The target is a helix-turn-helix domain-containing protein from Streptomycetaceae.

Target sequence: MDTAATASSVQRRLHSVEAAAALIGIGRTATYDAIRLGRLRTVRCGRRRLVPTEWIDEYVELLKREAEASA

Starting antibody Fv, numbered sequentially along each chain: VH: QVQLVQSGAEVKKPGASVKVSCKASGYTFTDYGINWMRQAPGQGLEWMGWIDAENGETKYADKFQGRVTFTLDTSISTAYMELSRLRSDDTAVYYCARSEVGVAAFDYWGQGTLVTVSS VL: DVVMTQSPLSLPVTLGQPASISCRSSQSLKQTGTYNGLHWYLQKPGQSPQLLIYKVSNRFSGVPDRFSGSGSGTDFTLKISRVEAEDVGVYYCMQAYTTPLTFGQGTKLEIK

This is the structural model for those sequences.
Amino acid sequence: MDTAATASSVQRRLHSVEAAAALIGIGRTATYDAIRLGRLRTVRCGRRRLVPTEWIDEYVELLKREAEASA
Amino acid sequence: QVQLVQSGAEVKKPGASVKVSCKASGYTFTDYGINWMRQAPGQGLEWMGWIDAENGETKYADKFQGRVTFTLDTSISTAYMELSRLRSDDTAVYYCARSEVGVAAFDYWGQGTLVTVSS
Amino acid sequence: DVVMTQSPLSLPVTLGQPASISCRSSQSLKQTGTYNGLHWYLQKPGQSPQLLIYKVSNRFSGVPDRFSGSGSGTDFTLKISRVEAEDVGVYYCMQAYTTPLTFGQGTKLEIK
């Protein structure tokens, strides 16, 4: 396996709150609001608050369901 | 032994401001949020907003935006709520309550502070 | 804003009998994963509110097991299997799904 190609294709599993916000496409304030409410789940790694990739996807899915239910 | 102790009752005239304190003990203050609620006499509970003790960020209910300010003094584990341009319908018991980030349930409450606004 | 509607608003109950309080939201509170933004509080006469149930069905520390919560989407229920004198007070549901956080009107439980 090409290590360089594998490294370039490997997705980060844990993201900073800022990176999660960028991946979702929303602002920092909106991201922290979601975190406080528990709509966007996080883990602690030492003092760092991080967002697993799966929980970014979970939040996007939540927003999709909310949009569908508004009909 | 988590405890939130609020400042004493206040009597104010319309147009004045009030600042209520909420002193926390028995836990790591900067790991939680502080929420502010009020309850008019004989009425239900109303959320006014939160302040995140971890980073100082605030959220205010739209109804209070522009009139309420939340602040912290982390050196004494104390949160403050200041409400300005008071009117008679601001008469209420004001509560602080702790919340865990990610749960947003109010697990421990202060004893309440009666603010009476009358001319 | 999400409107939380409680029923009944007044609940006279005979000691030892079950009680049930309904809370309905104006929009779905359903989330993926384990989080459900619906909590219940009891305000006993002359006291601050106290947390009973968080995230729909989790009893807070020290809350007797005669209290249980259930529901999803827009319909939520708090049940007391056997009412005791110390259960008197006003029960509030609260949604913490979106800001502003909003409470139901309260249900006053009294012993008849």

None of these binders has been made or tested; all structures and effects on binding are computed predictions.

The first trial makes the heavy-chain replacement K59V in CDR-H2, where Lys59 forms a salt bridge with target Asp33. Predicted affinity after K59V stands below that of the starting design, which remains the current lead. Valine hardly reaches Asp33, and heavy-chain Glu57 also loses its salt bridge to target Arg36. The site probably needs the length and positive charge of lysine.

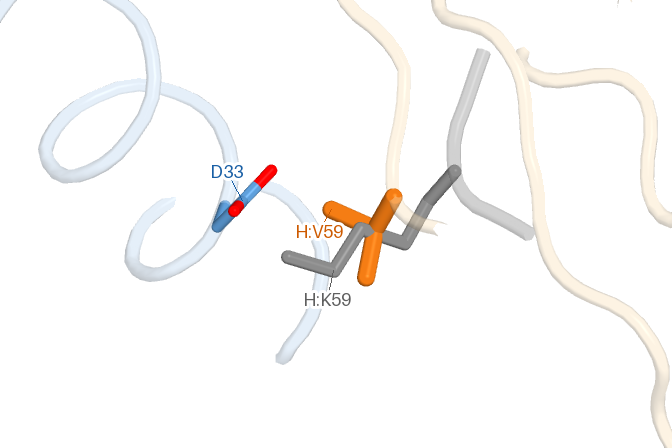
Heavy-chain K59V beside target Asp33, with the old side chain in gray, the new one in orange and the target in blue. In every panel, a dashed line is a polar contact in that particular model; a bond that most other predictions lack is treated as absent in the text.

Light-chain Y97S replaces a CDR-L3 tyrosine that lies against target Arg39 and Glu66 and hydrogen bonds to both. Modelled affinity is essentially unchanged, and the current lead keeps its tyrosine. Serine only grazes target Leu37 and Arg39. However, light-chain Gln31 and Thr32 gain hydrogen bonds to the backbones of those two residues, and Thr32 settles against target Arg41. These gains in CDR-L1 may offset the loss of the ring.

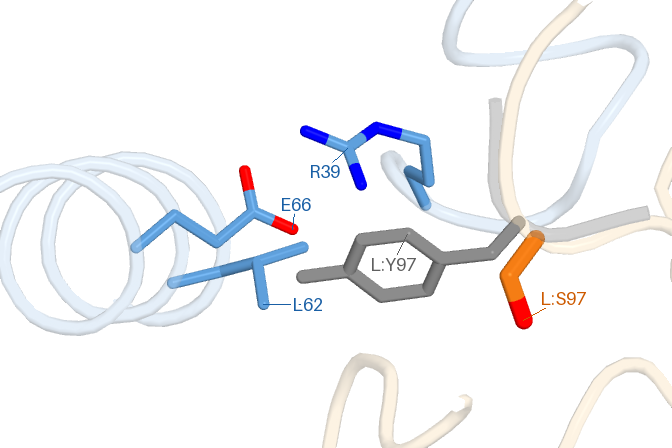
Light-chain Y97S with target Arg39, Leu62 and Glu66.

In CDR-L1, light-chain K30V replaces a lysine that makes only glancing contact with target Leu62 and Arg65. The predicted effect on binding is favorable, and this variant becomes the current lead. Val30 rests against target Arg65 and Glu66, while light-chain Thr32 gains contact with target Leu62. A compact, uncharged side chain plausibly fits this helix better than a flexible lysine that brings positive charge near an arginine.

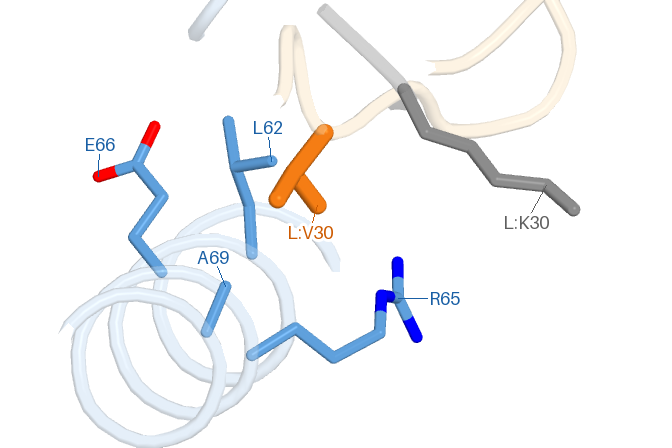
Light-chain K30V with target Leu62, Arg65, Glu66 and Ala69.

The next trial, light-chain L101H, alters a CDR-L3 leucine in marginal contact with target Leu37. Computed affinity stands far below that of the current lead, so leucine stays. Histidine makes a hydrogen bond to target Arg36, but heavy-chain Asp52 and Glu57 both lose their salt bridges to that arginine, and heavy-chain Trp50 loses its packing against target Leu37. The new polar contact appears to come at the expense of a more valuable network.

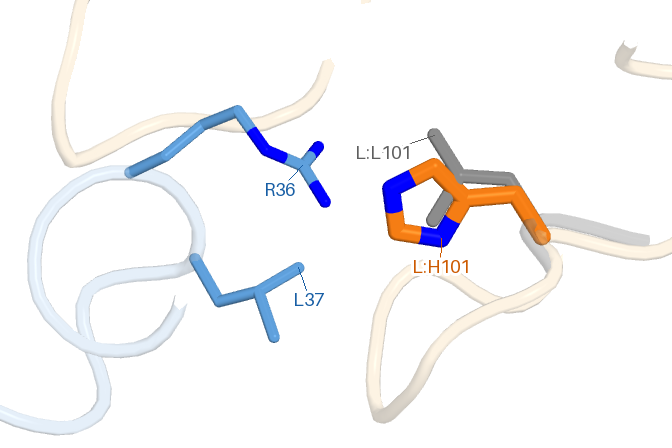
Light-chain L101H with target Arg36 and Leu37.

Heavy-chain W50Y exchanges the aromatic side chain in CDR-H2 that lies against target Arg36 and Leu37. Affinity is predicted to be reduced, and the replacement is set aside. Tyrosine still packs against Arg36 and adds hydrogen bonds to it and to target Asp33, but it no longer covers Leu37. The broad nonpolar face of tryptophan seems to be worth more here than hydrogen bonds to charged groups that water can also satisfy.

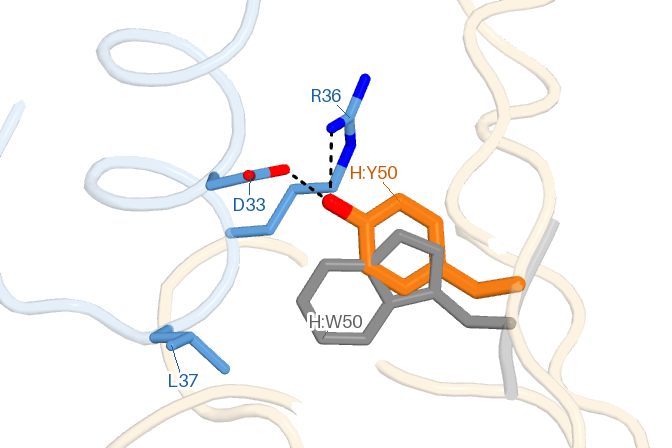
Heavy-chain W50Y with target Asp33, Arg36 and Leu37.

Heavy-chain G102I adds a branched side chain in CDR-H3, where the backbone of Gly102 hydrogen bonds to the backbone of target Ile35 and Arg36. The computed effect on binding is strongly unfavorable, and glycine is retained. The model cannot place the isoleucine reliably, so its contacts are uncertain. One likely explanation is that the two backbones can approach this closely only when no side chain intervenes.

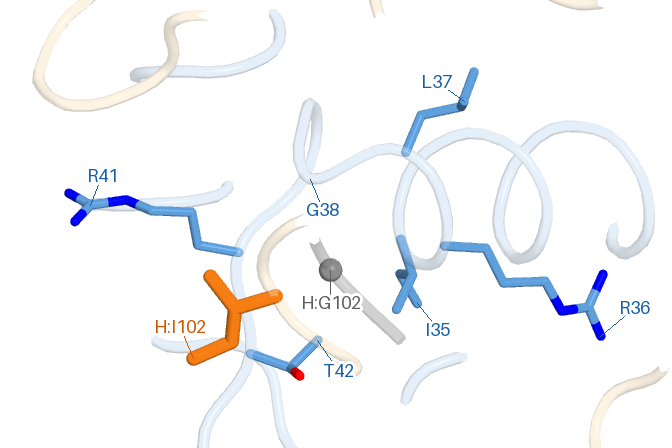
Heavy-chain G102I with target Ile35, Arg36, Leu37, Gly38, Arg41 and Thr42.

Light-chain Y35W enlarges a CDR-L1 ring that, in the current lead, rests on target Gly38, Arg39 and Leu62. Expected affinity stands about level with that of the current lead, which is kept. Tryptophan preserves that packing and hydrogen bonds to the backbone of target Leu37 and Gly38. Meanwhile, light-chain Thr34 loses both its hydrogen bond and its packing with target Arg41, so gain and loss may cancel.

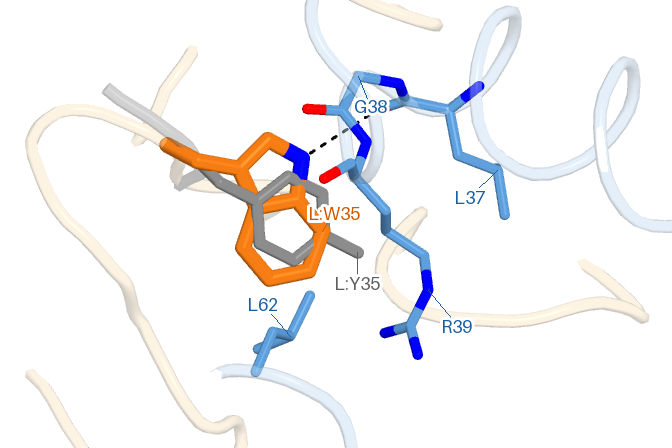
Light-chain Y35W with target Leu37, Gly38, Arg39 and Leu62.

In CDR-L3, light-chain A96Y replaces an alanine that just brushes target Leu37. Modelled affinity is reduced, and alanine stays. Tyrosine does pack against Leu37, but heavy-chain Ala104 loses its own contact with that leucine. The ring probably competes for space that the other chain already uses well.

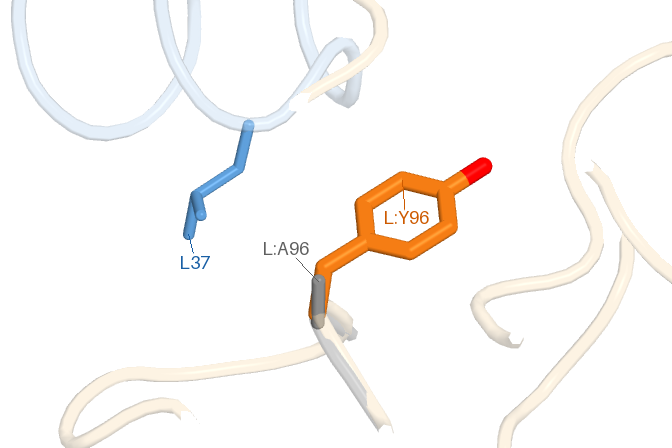
Light-chain A96Y with target Leu37.

Heavy-chain G102L puts leucine in place of the glycine that pairs with the backbone of target Ile35 and Arg36. The predicted effect on binding is strongly unfavorable, and the current lead is unchanged. Leucine lies against target Arg41, and the backbone hydrogen bonds are gone. Since leucine branches farther from the main chain than isoleucine does, the position of the branch is unlikely to be the main difficulty.

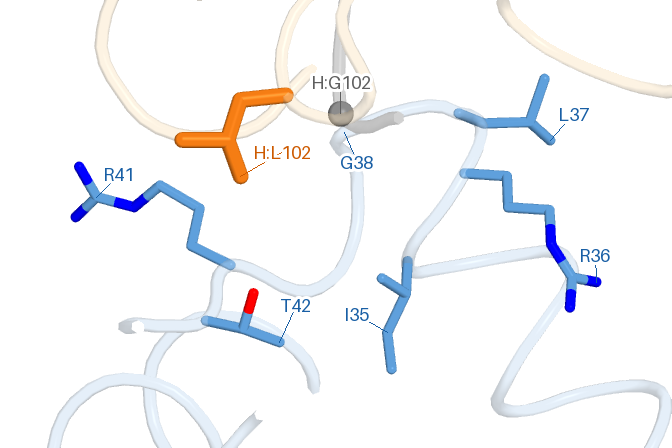
Heavy-chain G102L with target Ile35, Arg36, Leu37, Gly38, Arg41 and Thr42.

Heavy-chain N55D places a negative charge in CDR-H2, where Asn55 has only slight contact with target Arg36. Computed affinity stands roughly level with that of the current lead, and the replacement is not carried forward. Asp55 forms a salt bridge with Arg36, and heavy-chain Val101 gains contact with the same arginine, but heavy-chain Glu57 loses its bridges to target Arg28 and Arg36. The added acid appears mainly to take over a neighbor's role.

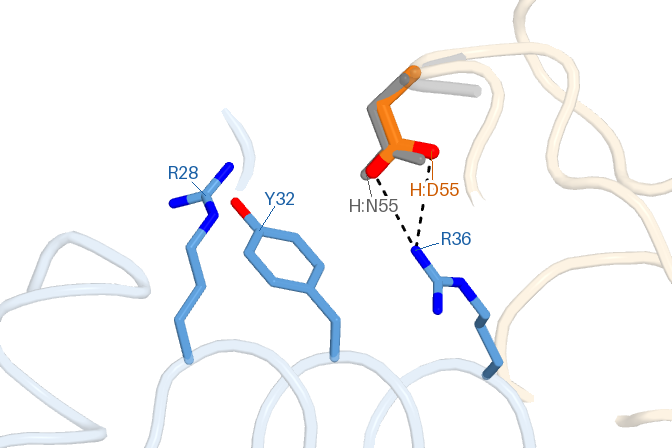
Heavy-chain N55D with target Arg28, Tyr32 and Arg36.

Heavy-chain G102W introduces an aromatic side chain at the glycine whose backbone bonds to target Ile35 and Arg36. Predicted affinity is reduced, and glycine again stays. Tryptophan lacks those hydrogen bonds and only skims target Ile35, Gly38 and Arg41. Loss of the backbone pairing is the likely cost, although the contacts do not explain why it is smaller than with isoleucine or leucine.

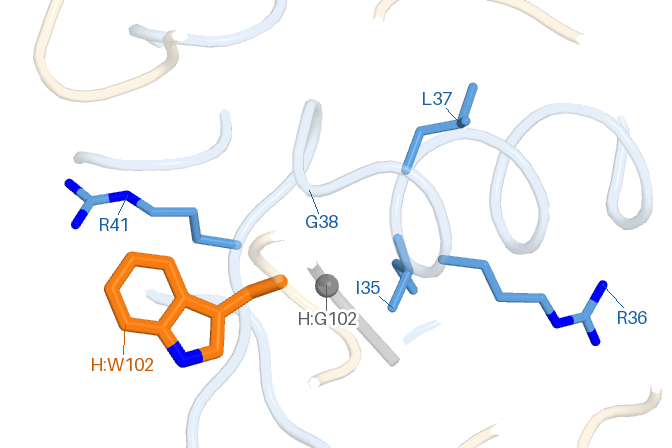
Heavy-chain G102W with target Ile35, Arg36, Leu37, Gly38 and Arg41.

Light-chain A96R puts a long, charged side chain in place of the alanine at the edge of target Leu37. The modelled effect on binding is unfavorable, and the variant is dropped. Arginine packs against Leu37 and hydrogen bonds to its backbone. Yet heavy-chain Ala104 loses contact with that leucine, and light-chain Val30 parts from target Arg65 and Glu66. As with tyrosine, bulk at this position seems to displace existing contacts.

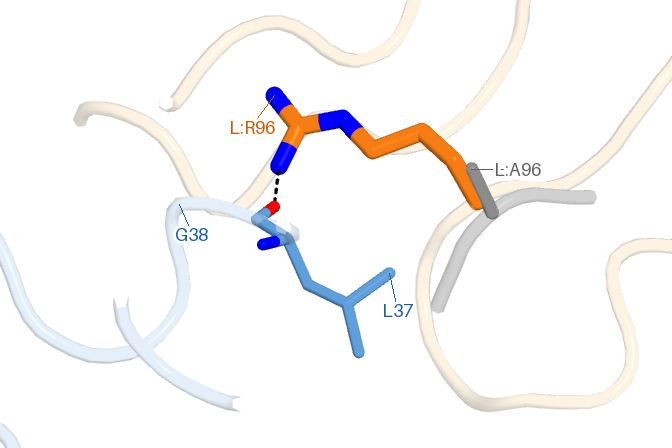
Light-chain A96R with target Leu37 and Gly38.

Heavy-chain E57D shortens the CDR-H2 acid that forms salt bridges with target Arg28 and Arg36. Predicted affinity stands above that of the current lead, and E57D is carried forward with light-chain K30V. Aspartate keeps both bridges and also packs against Arg36, although light-chain Thr34 loses its packing with target Arg41. With one methylene fewer, the side chain may fit more snugly and give up less freedom on binding.

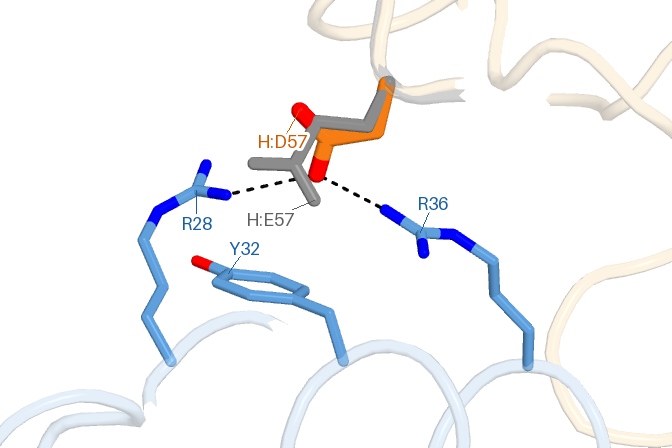
Heavy-chain E57D with target Arg28, Tyr32 and Arg36.

In CDR-H1, heavy-chain G33L replaces a glycine that has no consistent contact with the target. Computed affinity is improved, and the variant becomes the current lead. Leucine reaches target Arg36, with no accompanying loss of other contacts. It probably fills vacant space beside the arginine, whose methylene chain and flat guanidinium group both offer surfaces for packing.

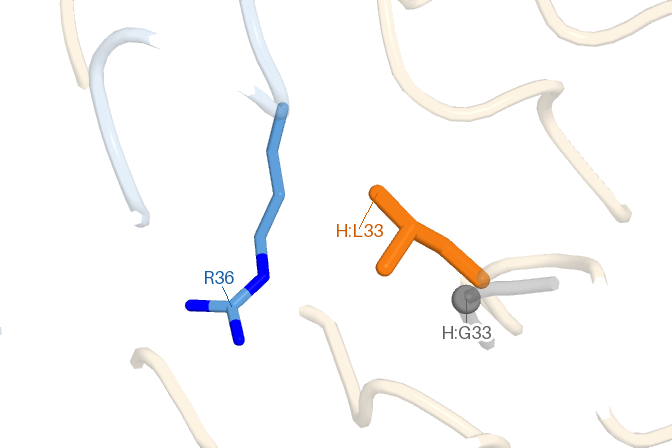
Heavy-chain G33L with target Arg36.

Heavy-chain D52Y replaces a CDR-H2 aspartate that both packs against target Arg36 and forms a salt bridge with it. The expected effect on binding is unfavorable, so aspartate is retained. Tyrosine maintains the packing but cannot supply the salt bridge. This suggests that the negative charge matters here, even with other acids nearby.

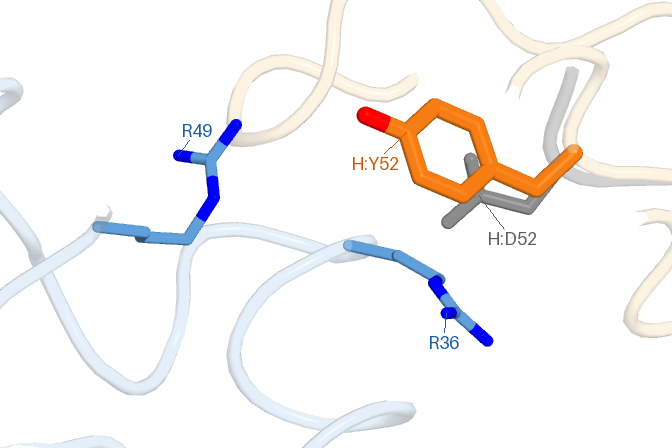
Heavy-chain D52Y with target Arg36 and Arg49.

Light-chain Y35M substitutes a flexible side chain for the ring lying on target Gly38, Arg39 and Leu62. Modelled affinity stands about level with that of the current lead, which keeps tyrosine. Methionine makes only faint contact with target Leu37 and Gly38. Taken with the tryptophan variant, this suggests that the packing at this position contributes less than its extent would imply.

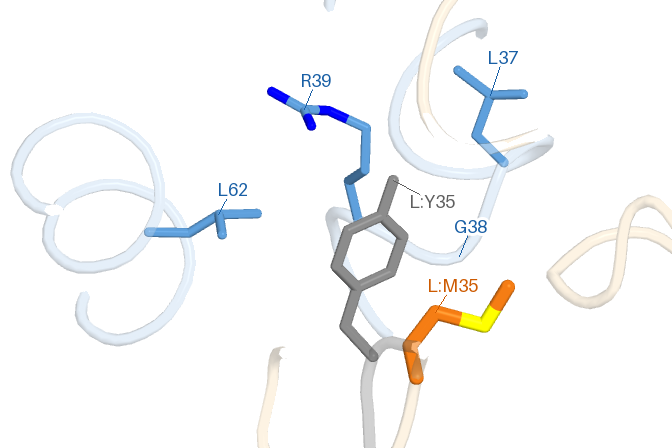
Light-chain Y35M with target Leu37, Gly38, Arg39 and Leu62.

In CDR-L3, light-chain T98Y replaces a threonine that scarcely meets target Leu37. The predicted effect on binding is neutral, and threonine stays. Tyrosine packs against target Arg39 and Glu66 and hydrogen bonds to the glutamate. The contacts do not explain the lack of benefit, though removing similar contacts with light-chain Y97S also makes little difference.

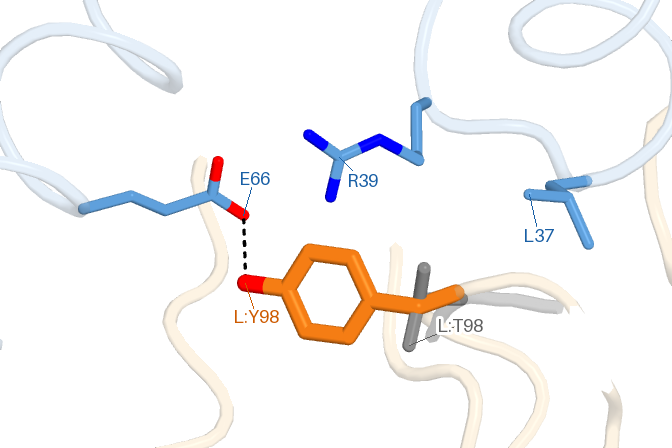
Light-chain T98Y with target Leu37, Arg39 and Glu66.

The best design of the series carries light-chain K30V + heavy-chain E57D + heavy-chain G33L. Its predicted binding ranks far above that of the starting design, and its interface is modelled with confidence.

Final sequence: VH: QVQLVQSGAEVKKPGASVKVSCKASGYTFTDYLINWMRQAPGQGLEWMGWIDAENGDTKYADKFQGRVTFTLDTSISTAYMELSRLRSDDTAVYYCARSEVGVAAFDYWGQGTLVTVSS VL: DVVMTQSPLSLPVTLGQPASISCRSSQSLVQTGTYNGLHWYLQKPGQSPQLLIYKVSNRFSGVPDRFSGSGSGTDFTLKISRVEAEDVGVYYCMQAYTTPLTFGQGTKLEIK

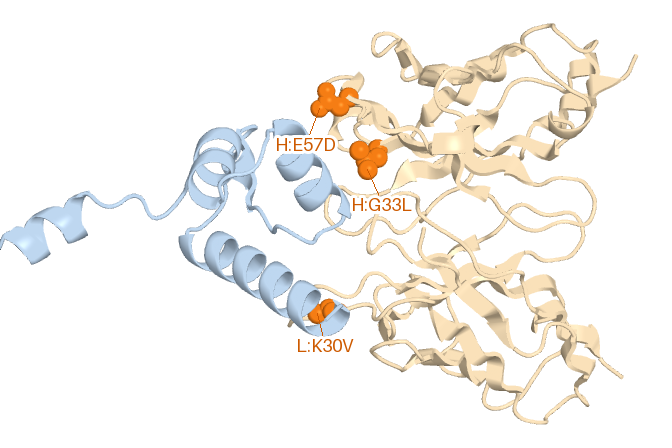
The whole final complex, with the target in pale blue, the binder in pale orange and the side chains that differ from the start as orange spheres.

The predictions favor a binder organized around target Arg36 and Leu37. The arginine is best met with both charge and packing: aspartates at heavy-chain positions 52 and 57, leucine at heavy-chain 33, and tryptophan at heavy-chain 50, which also covers Leu37. Heavy-chain 59 is favored as a lysine that reaches target Asp33, and heavy-chain 102 as a glycine that pairs with the backbone of target Ile35 and Arg36. Heavy-chain Asp31 and Glu54 add salt bridges to target Arg47 and Arg44, and heavy-chain Val101 and Ala104 add nonpolar contacts, but no trial isolates their contributions.

On the light chain, the predictions prefer a compact, nonpolar valine to lysine at position 30, against target Leu62, Arg65 and Glu66. Light-chain positions 35, 97 and 98 tolerate the replacements tried without benefiting from them, as does heavy-chain 55. The changes predicted to weaken binding, and so to avoid, are a bulky side chain at heavy-chain 102 or light-chain 96, histidine for the leucine at light-chain 101, tyrosine for the tryptophan at heavy-chain 50, and loss of the charge at heavy-chain 52 or 59. An added contact is most likely to help when it leaves the network around target Arg36 and Leu37 intact.